Client: My target is a DUF7693 domain-containing protein from Halopseudomonas: MASARDVYQRLKDASLGVVVAHLHDHQRWRDVHSGLVAVEIDGWIVTLNKEAGALDYCAGCLLPDGQQLDSRAWAGRGTDPLELLSVWERARLEQTLAQL

My starting binder is this nanobody: EVQLQASGGGLVQAGGSLRLSCAASRSIDSFLLMGWYRQAPGKQRELVASIQRSGRTSYPDSVKGRFAISRDNAENTVYLQMNSLKPEDTAVYYCNTRDRDFAAFWGQGTQVTVSS

Backbone model:
């Protein structure tokens, strides 16, 4: 069963260069100030929210098989995939996203 | 609002081929995921093909190697090429789209009947 931990793993792998991440928007990551941005990582479409130019929270994802996980599964009662990242992993993720 | 129109269904003999079309009322370039589903009487609707905006595709084992999904952004249309059809592929086929906010839009179905 897919979970927040699976999303965290994809984000971590992308930050370490193990898998290639692709941006699904016309604008580059760094040019988006606020709003939802979709990033494809190894066939998972991960939707991340930016606020005031910074990575805010993970809104959820669409799996390759069409299944959906959204933030309601972890908001307030669980763990946001971004919260599972260490400070170093999160910094590397933001650096990786900025190249997109 | 997005309107989706699936077409191309029909009656075909086992081993035959059909190509389904799903025409969208607006640009499909903005959708993150488009898919084809099917539902036979008395069964749950199941995904048979999906295509991401990037072009990445996914198929369940039951149709892998026989079905191919593709998209034509200029025509705002998604296709499902179905080859080596079997009687168990008989179903109503639906297309849908998904966006970053997870909203889903469904088309009306098109009947595919595979005779032995």
């Amino acid at each position: 069963m897919a979970s927040a931990r699976d999303v965290y793993q994809r984000l971590k792998d992308a930050s370490l260069g193990v898998v290639v991440a692709h941006l699904h928007d016309h604008q580059r990551w760094r040019d988006v100030h606020s709003g939802l941005v979709a990033v494809e990582i190894d066939g998972w479409i991960v939707t991340l929210n930016k606020e005031a130019g910074a990575l805010d929270y993970c809104a959820g994802c669409l799996l390759p098989d069409g299944q959906q996980l959204d933030s309601r599964a972890w908001a307030g009662r669980g763990t946001d995939p971004l919260e599972l990242l260490s400070v170093w992993e999160r910094a590397r993720l933001e650096q990786t996203l900025a190249q997109l | 609002e997005v309107q989706l129109q699936a077409s191309g269904g029909g009656l075909v003999q086992a081993g035959g081929s059909l190509r389904l079309s799903c025409a969208a009322s607006r640009s499909i370039d903005s959708f993150l995921l488009m898919g084809w589903y099917r539902q036979a009487p008395g069964k749950q609707r199941e995904l048979v093909a999906s295509i991401q905006r990037s072009g990445r595709t996914s198929y369940p084992d039951s149709v892998k190697g026989r079905f191919a999904i593709s998209r034509d952004n200029a025509e705002n249309t998604v296709y499902l090429q179905m080859n080596s059809l079997k009687p168990e592929d008989t179903a109503v086929y639906y297309c849908n789209t998904r966006d970053r906010d997870f909203a889903a839009f469904w088309g009306q179905g098109t009947q595919v009947t595979v005779s032995s």

How does it sit?

Consultant: Structures and binding effects alike come from computed models, not measurements. Numbering is sequential along each chain. The binder's CDR3 lies on the target's strands, with Phe102 over Ala59 to Leu62, Arg98 beside it, and Arg100 forming a salt bridge with target Asp25. CDR2 meets the target's His24, Glu40, Gly43 and Pro64, while Leu32 in CDR1 touches its Ala38 and Ile45.

Client: Is Ser58 to Asp, in CDR2, something I'd regret ordering?

Consultant: No, it improves predicted binding and becomes the current lead. Both side chains rest against target Pro64, so the contacts don't explain the gain.

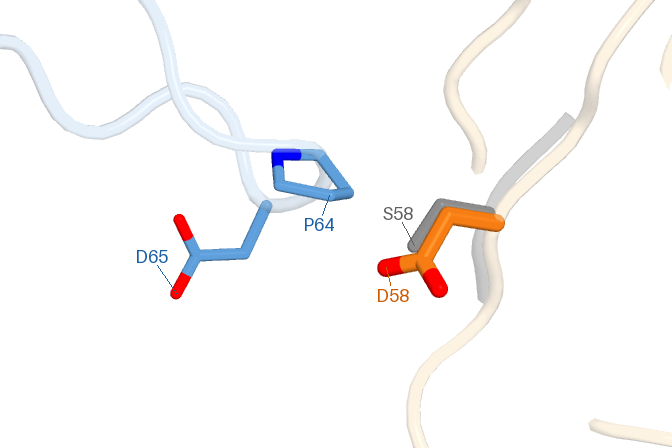
Ser58 to Asp by target Pro64 and Asp65, with the old side chain gray, the new orange and target residues blue. Throughout, dashed lines are the polar contacts of just the one model drawn; the text follows the consensus of the predictions, so the two can differ.

Client: Might the Arg98 to Gly mutant bind more poorly?

Consultant: Yes, far poorer binding is expected, with no reliable pose. Arginine lies against target Leu62 and hydrogen-bonds to Gln68 and the Gly66 backbone. Glycine has no side chain for either job.

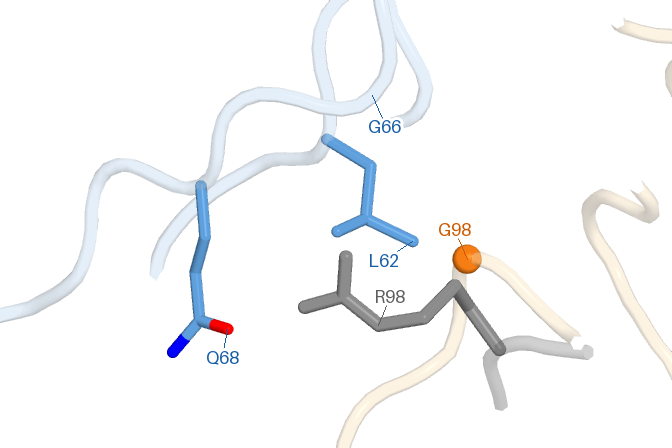
Arg98 to Gly, overlaid on the earlier pose, with target Leu62, Gly66 and Gln68.

Client: How do Ser50 to Thr, in CDR2, and Phe102 to Arg together affect the favourability of binding?

Consultant: It drops sharply in the prediction, and the pose becomes uncertain. Ser50 hydrogen-bonds to the target's Pro64 backbone, and Phe102 covers a largely nonpolar patch. A charge may suit that patch badly, but either mutation could be responsible.

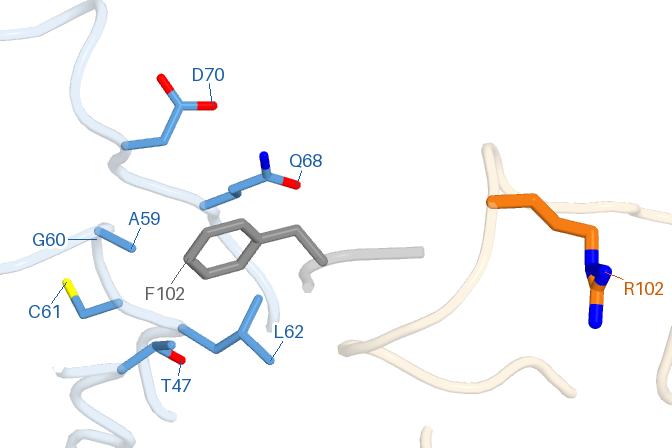
Phe102 to Arg, overlaid on the earlier pose, with target Thr47, Ala59 to Leu62, Gln68 and Asp70.

Client: Hypothetically, would Gln52 to Thr, in CDR2, make binding worse or better?

Consultant: Much worse, by prediction, with no dependable pose. Glutamine touches target Glu40, Gly43 and Ile45 and hydrogen-bonds to the Gly43 backbone. In this setting, the shorter threonine may not replace those contacts.

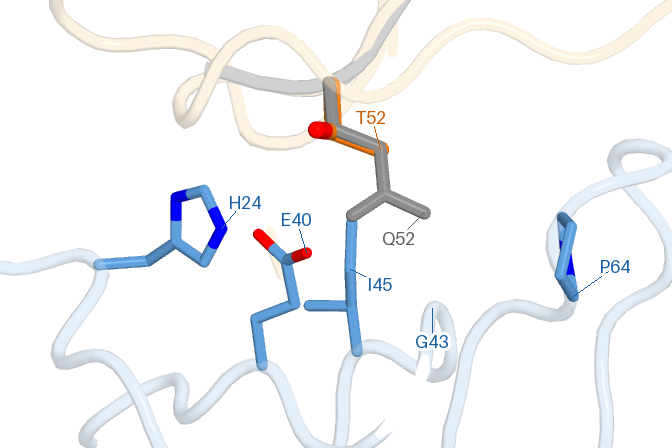
Gln52 to Thr, overlaid on the earlier pose, with target Glu40, Gly43 and Ile45.

Client: What does Arg53 to Pro, next door, do?

Consultant: It greatly weakens predicted binding, leaving no convincing placement. Arginine rests on target His24 and hydrogen-bonds to its backbone. Proline cannot donate that bond, which may matter in this version of the loop.

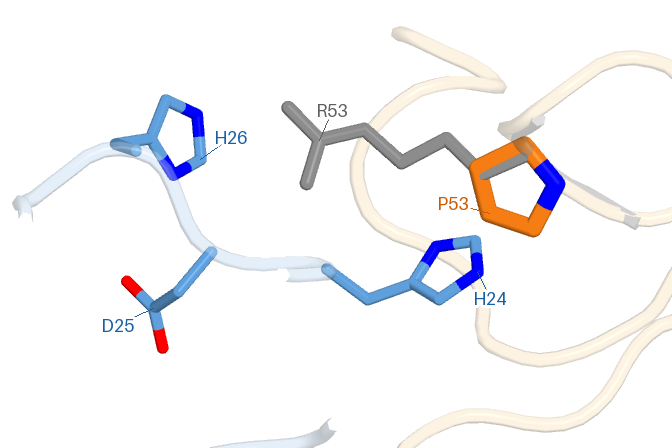
Arg53 to Pro, overlaid on the earlier pose, with target His24, Asp25 and His26.

Client: Would I regret ordering Gln52 to Thr together with Asp58 to Tyr?

Consultant: No, predicted binding improves greatly, and this pair becomes the current lead. Thr52 trades the Gly43 bond for one to target Glu40, and Tyr58 spreads over both Pro64 and Asp65. Binder Ser54 and Arg56 also gain contacts with target His22 and Asp42, respectively. Since Thr52 alone fares badly, the tyrosine makes the difference, perhaps by anchoring CDR2.

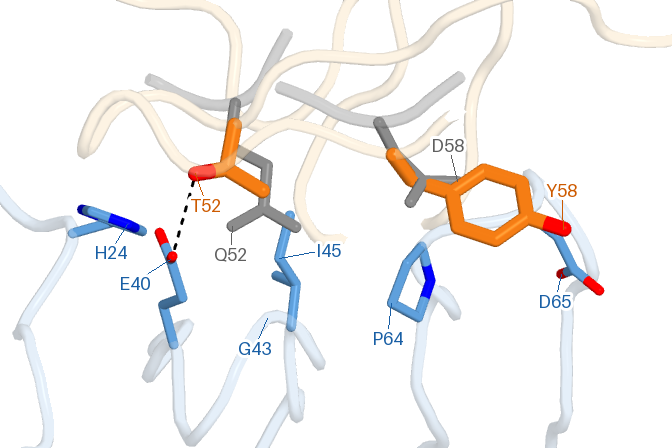
Gln52 to Thr and Asp58 to Tyr, with target Glu40, Gly43, Pro64 and Asp65.

Client: Might Arg98 to Phe be expected to bind more poorly?

Consultant: Yes, poorer binding is expected. The ring touches target Leu62, Gly66 and Gln68 but makes neither of arginine's hydrogen bonds, and binder Arg100 loses target Leu36 and Thr47. Bulk seems only a partial substitute here.

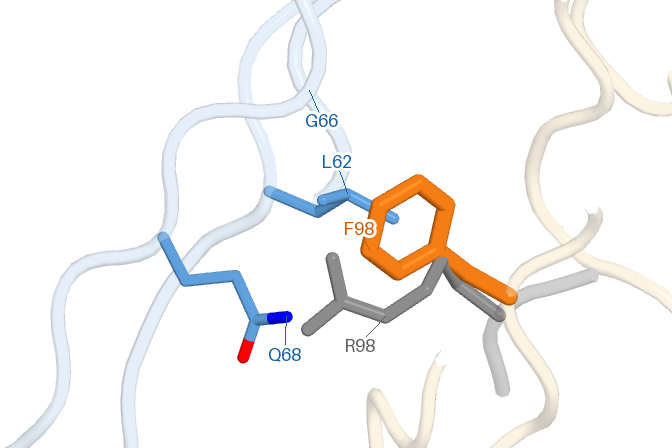
Arg98 to Phe, with target Leu62, Gly66 and Gln68.

Client: How does Arg53 to Pro affect favourability on the current lead?

Consultant: It goes up in the model, so Pro53 is carried forward. Here arginine only leans on target His24, so proline keeps that contact without sacrificing a bond. Binder Thr52 gains contact with target Gly43 as Arg56 loses it, and Ser54 adds a backbone hydrogen bond to target Glu40. Proline's rigidity may suit the remodelled loop.

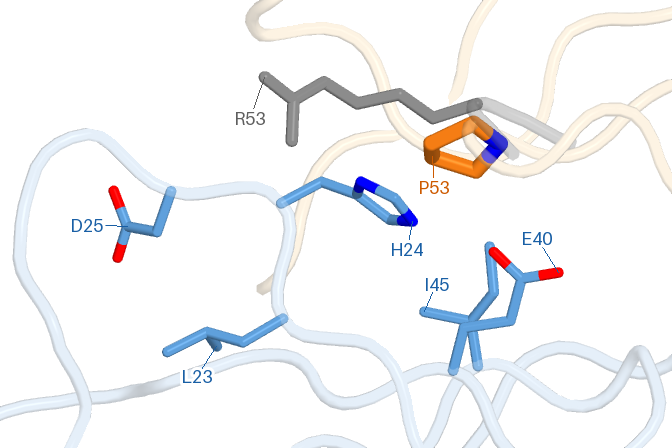
Arg53 to Pro, with target His24, Glu40 and Ile45.

Client: Would Tyr58 to Phe make it worse or better?

Consultant: Worse, the prediction says. Both rings cover target Pro64 and Asp65. The missing hydroxyl apparently helps, though no specific contact shows how.

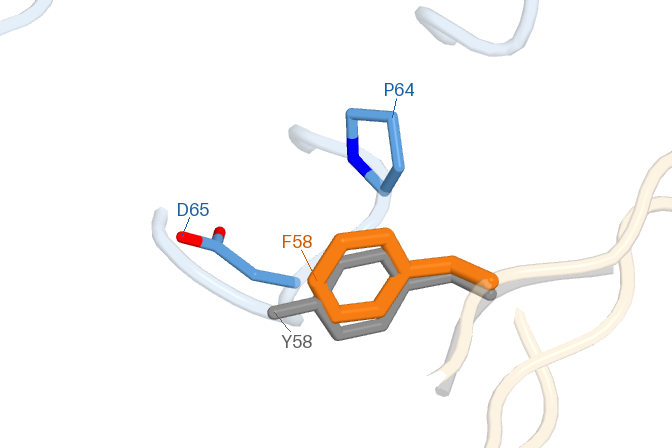
Tyr58 to Phe, with target Pro64 and Asp65.

Client: What do Leu33 to Tyr, in CDR1, and Phe102 to Leu do together?

Consultant: They weaken modelled binding severely. Leu33 touches target Ile45 and Leu62, whereas tyrosine keeps only Leu62. Leu102 holds target Cys61, Leu62 and Gln68 but gives up Thr47, Ala59 and Gly60, and binder Arg98 loses its Gly66 bond. Both positions cover less of the target, so I can't divide the blame.

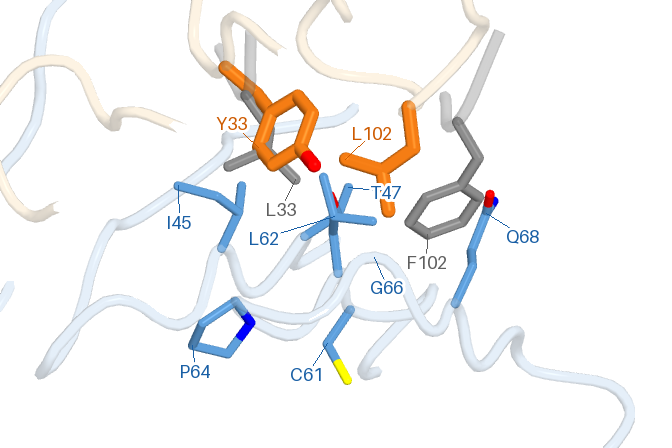
Leu33 to Tyr and Phe102 to Leu, with target Ile45, Thr47, Cys61, Leu62 and Gln68.

Client: Is Tyr58 to His with Phe102 to Trp an order I'd regret?

Consultant: Probably; predicted binding gets much worse. Histidine swaps the packing on target Pro64 and Asp65 for a hydrogen bond to Pro64's backbone. Tryptophan reaches target Asp70 and bonds to the Leu69 backbone, but leaves Leu62 and Gln68. Binder Arg98 again loses its Gly66 bond. The new bonds seem not to repay the losses, whichever mutation matters more.

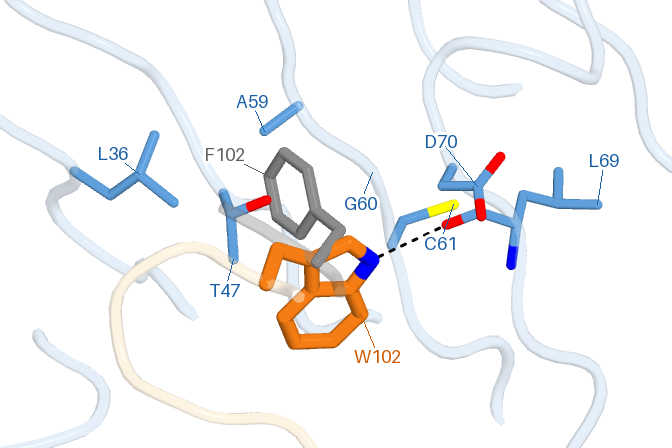
Phe102 to Trp, with the old binder overlaid on the new pose, by target Thr47, Ala59 to Cys61, Leu69 and Asp70.

Client: Might Arg100 to Ser with Phe102 to Ser bind more poorly?

Consultant: Yes, far more poorly in the prediction, with no settled pose. Serine is too short and uncharged to replace Arg100's salt bridge with target Asp25 or its packing on Leu36, and too small to cover Phe102's patch. Their separate costs are unknown.

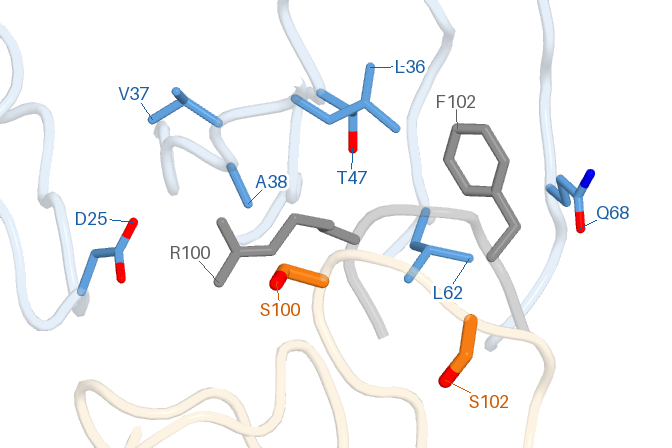
Arg100 to Ser and Phe102 to Ser, overlaid on the earlier pose, with target Asp25, Leu36, Thr47 and Leu62.

Client: How is favourability affected by Asp29 to Ser, in CDR1?

Consultant: It is essentially unaffected in the model, and the current lead stays. Neither residue makes lasting contact with the target.

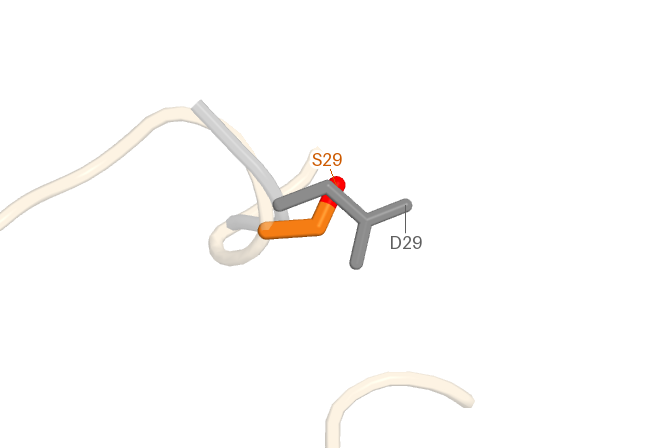
Asp29 to Ser, with no target residue near enough to draw.

Client: Would Leu32 to Val be worse or better?

Consultant: Far worse, as computed. Leucine spans target Ala38 and Ile45, while valine, one carbon shorter, reaches only Ile45. Binder Arg98 also loses its Gly66 bond. This nonpolar spot seems to need leucine's reach.

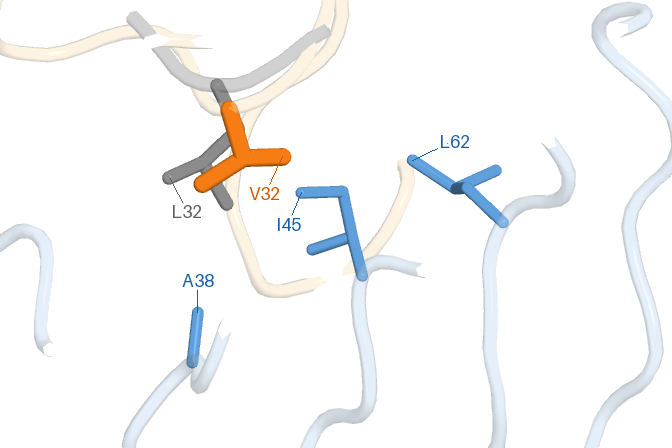
Leu32 to Val, with target Ala38, Ile45 and Leu62.

Client: What does Tyr58 to Ala do?

Consultant: It weakens predicted binding greatly, and no trustworthy pose emerges. A methyl group cannot cover target Pro64 and Asp65 as the ring does. Small residues serve here alongside Gln52, so the dependence on a ring may come with Thr52.

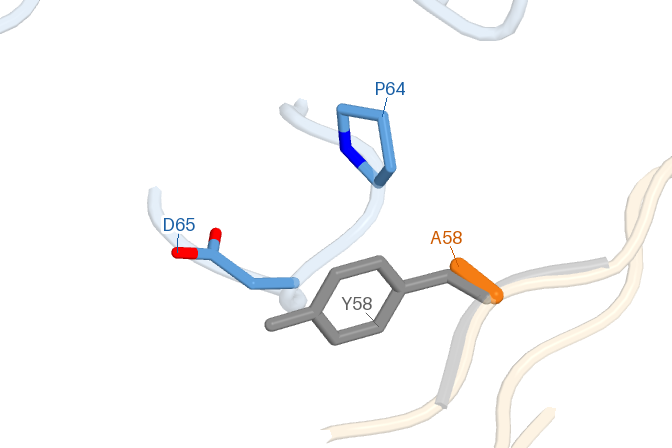
Tyr58 to Ala, overlaid on the earlier pose, with target Pro64 and Asp65.

Client: Would I regret Asp29 to Leu with Pro53 to Arg?

Consultant: Probably; predicted binding is much worse. Position 29 still has no steady contact. Arg53 hydrogen-bonds to target His24's backbone, but binder Arg100 loses target Leu36 and Thr47, and Phe102 loses Thr47 too. Removing proline plausibly contributes, though leucine's share is untested.

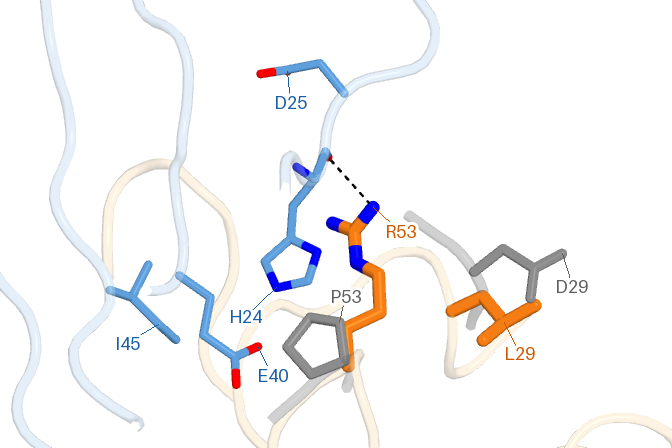
Asp29 to Leu and Pro53 to Arg, with target His24, Asp25, Glu40 and Ile45.

Client: Might Pro53 to Lys with Arg98 to Met bind more poorly?

Consultant: Yes, much poorer binding is expected, without a credible pose. Lysine replaces the rigid ring on target His24 with a flexible chain, and methionine cannot reproduce arginine's bonds to target Gly66 and Gln68. Either could account for it.

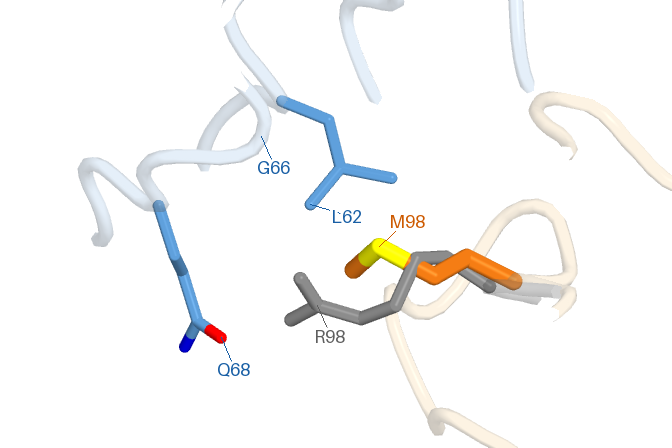
Arg98 to Met, overlaid on the earlier pose, with target Leu62, Gly66 and Gln68.

Client: How does Pro53 to Gly affect favourability?

Consultant: It falls steeply in the model. Glycine only grazes target His24 and Glu40, binder Thr52 loses target Gly43, and Arg100 loses Leu36 and Thr47. A floppier CDR2 may unsettle contacts well beyond itself.

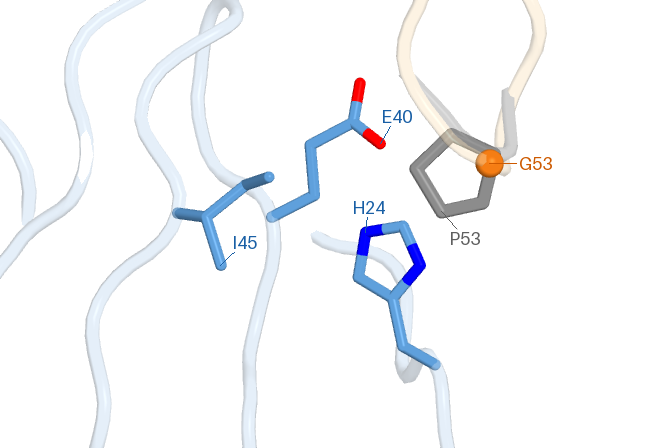
Pro53 to Gly, with target His24, Glu40 and Ile45.

Client: Would Pro53 to Gln make binding worse or better?

Consultant: Much worse, by prediction. Glutamine touches target His24 and even hydrogen-bonds to it, but binder Ser54 loses target His22, and Arg100 again loses Leu36 and Thr47. I infer that loop shape matters more here than an extra bond.

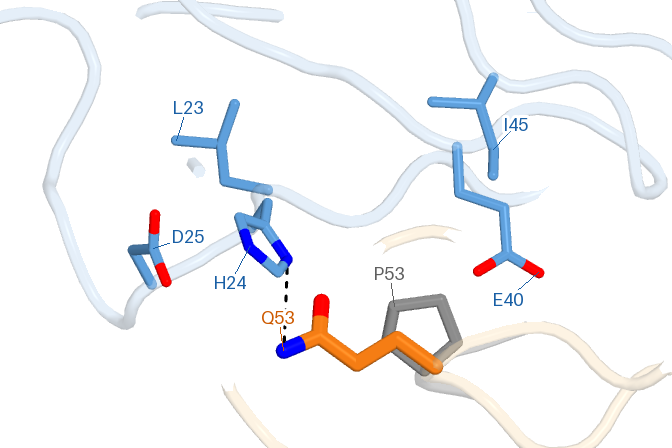
Pro53 to Gln, with target His24, Asp25, Glu40 and Ile45.

Client: Which design is best overall?

Consultant: The current lead, carrying Thr52, Pro53 and Tyr58, has a confidently modelled interface and is predicted to bind far better than the start. Its sequence is: EVQLQASGGGLVQAGGSLRLSCAASRSIDSFLLMGWYRQAPGKQRELVASITPSGRTYYPDSVKGRFAISRDNAENTVYLQMNSLKPEDTAVYYCNTRDRDFAAFWGQGTQVTVSS

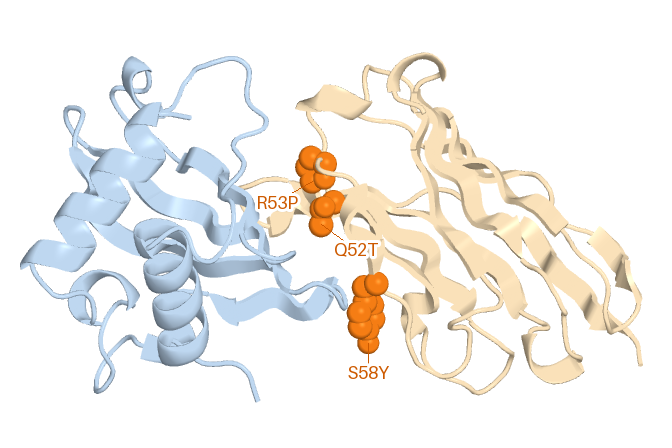
The final complex, target pale blue and binder pale orange, with side chains that differ from the start as orange spheres.

Client: So what does this target want from a binder?

Consultant: The predictions favor nonpolar cover on its strands, flanked by polar contacts. Leu32 supplies the reach to target Ala38 and Ile45, and Arg98 combines packing on Leu62 with bonds to Gly66 and Gln68. Leu33, Arg100 near target Asp25, and Phe102 over Ala59 to Leu62 also look worth keeping, though they are only changed in paired mutations.

In CDR2, the predictions favor a cooperating set: Tyr58 over target Pro64 and Asp65, Thr52 bonding to Glu40, and rigid Pro53 against His24. Ser54 also bonds to target Glu40, and Arg56 pairs with Asp42. Binder position 29 tolerates serine.

They disfavor shortening Leu32, removing hydrogen-bond donors at 98, trimming Tyr58, and putting flexible residues at 53 in the finished loop. Avoid introducing Thr52 or Pro53 without their partners, since each is predicted to do serious harm alone.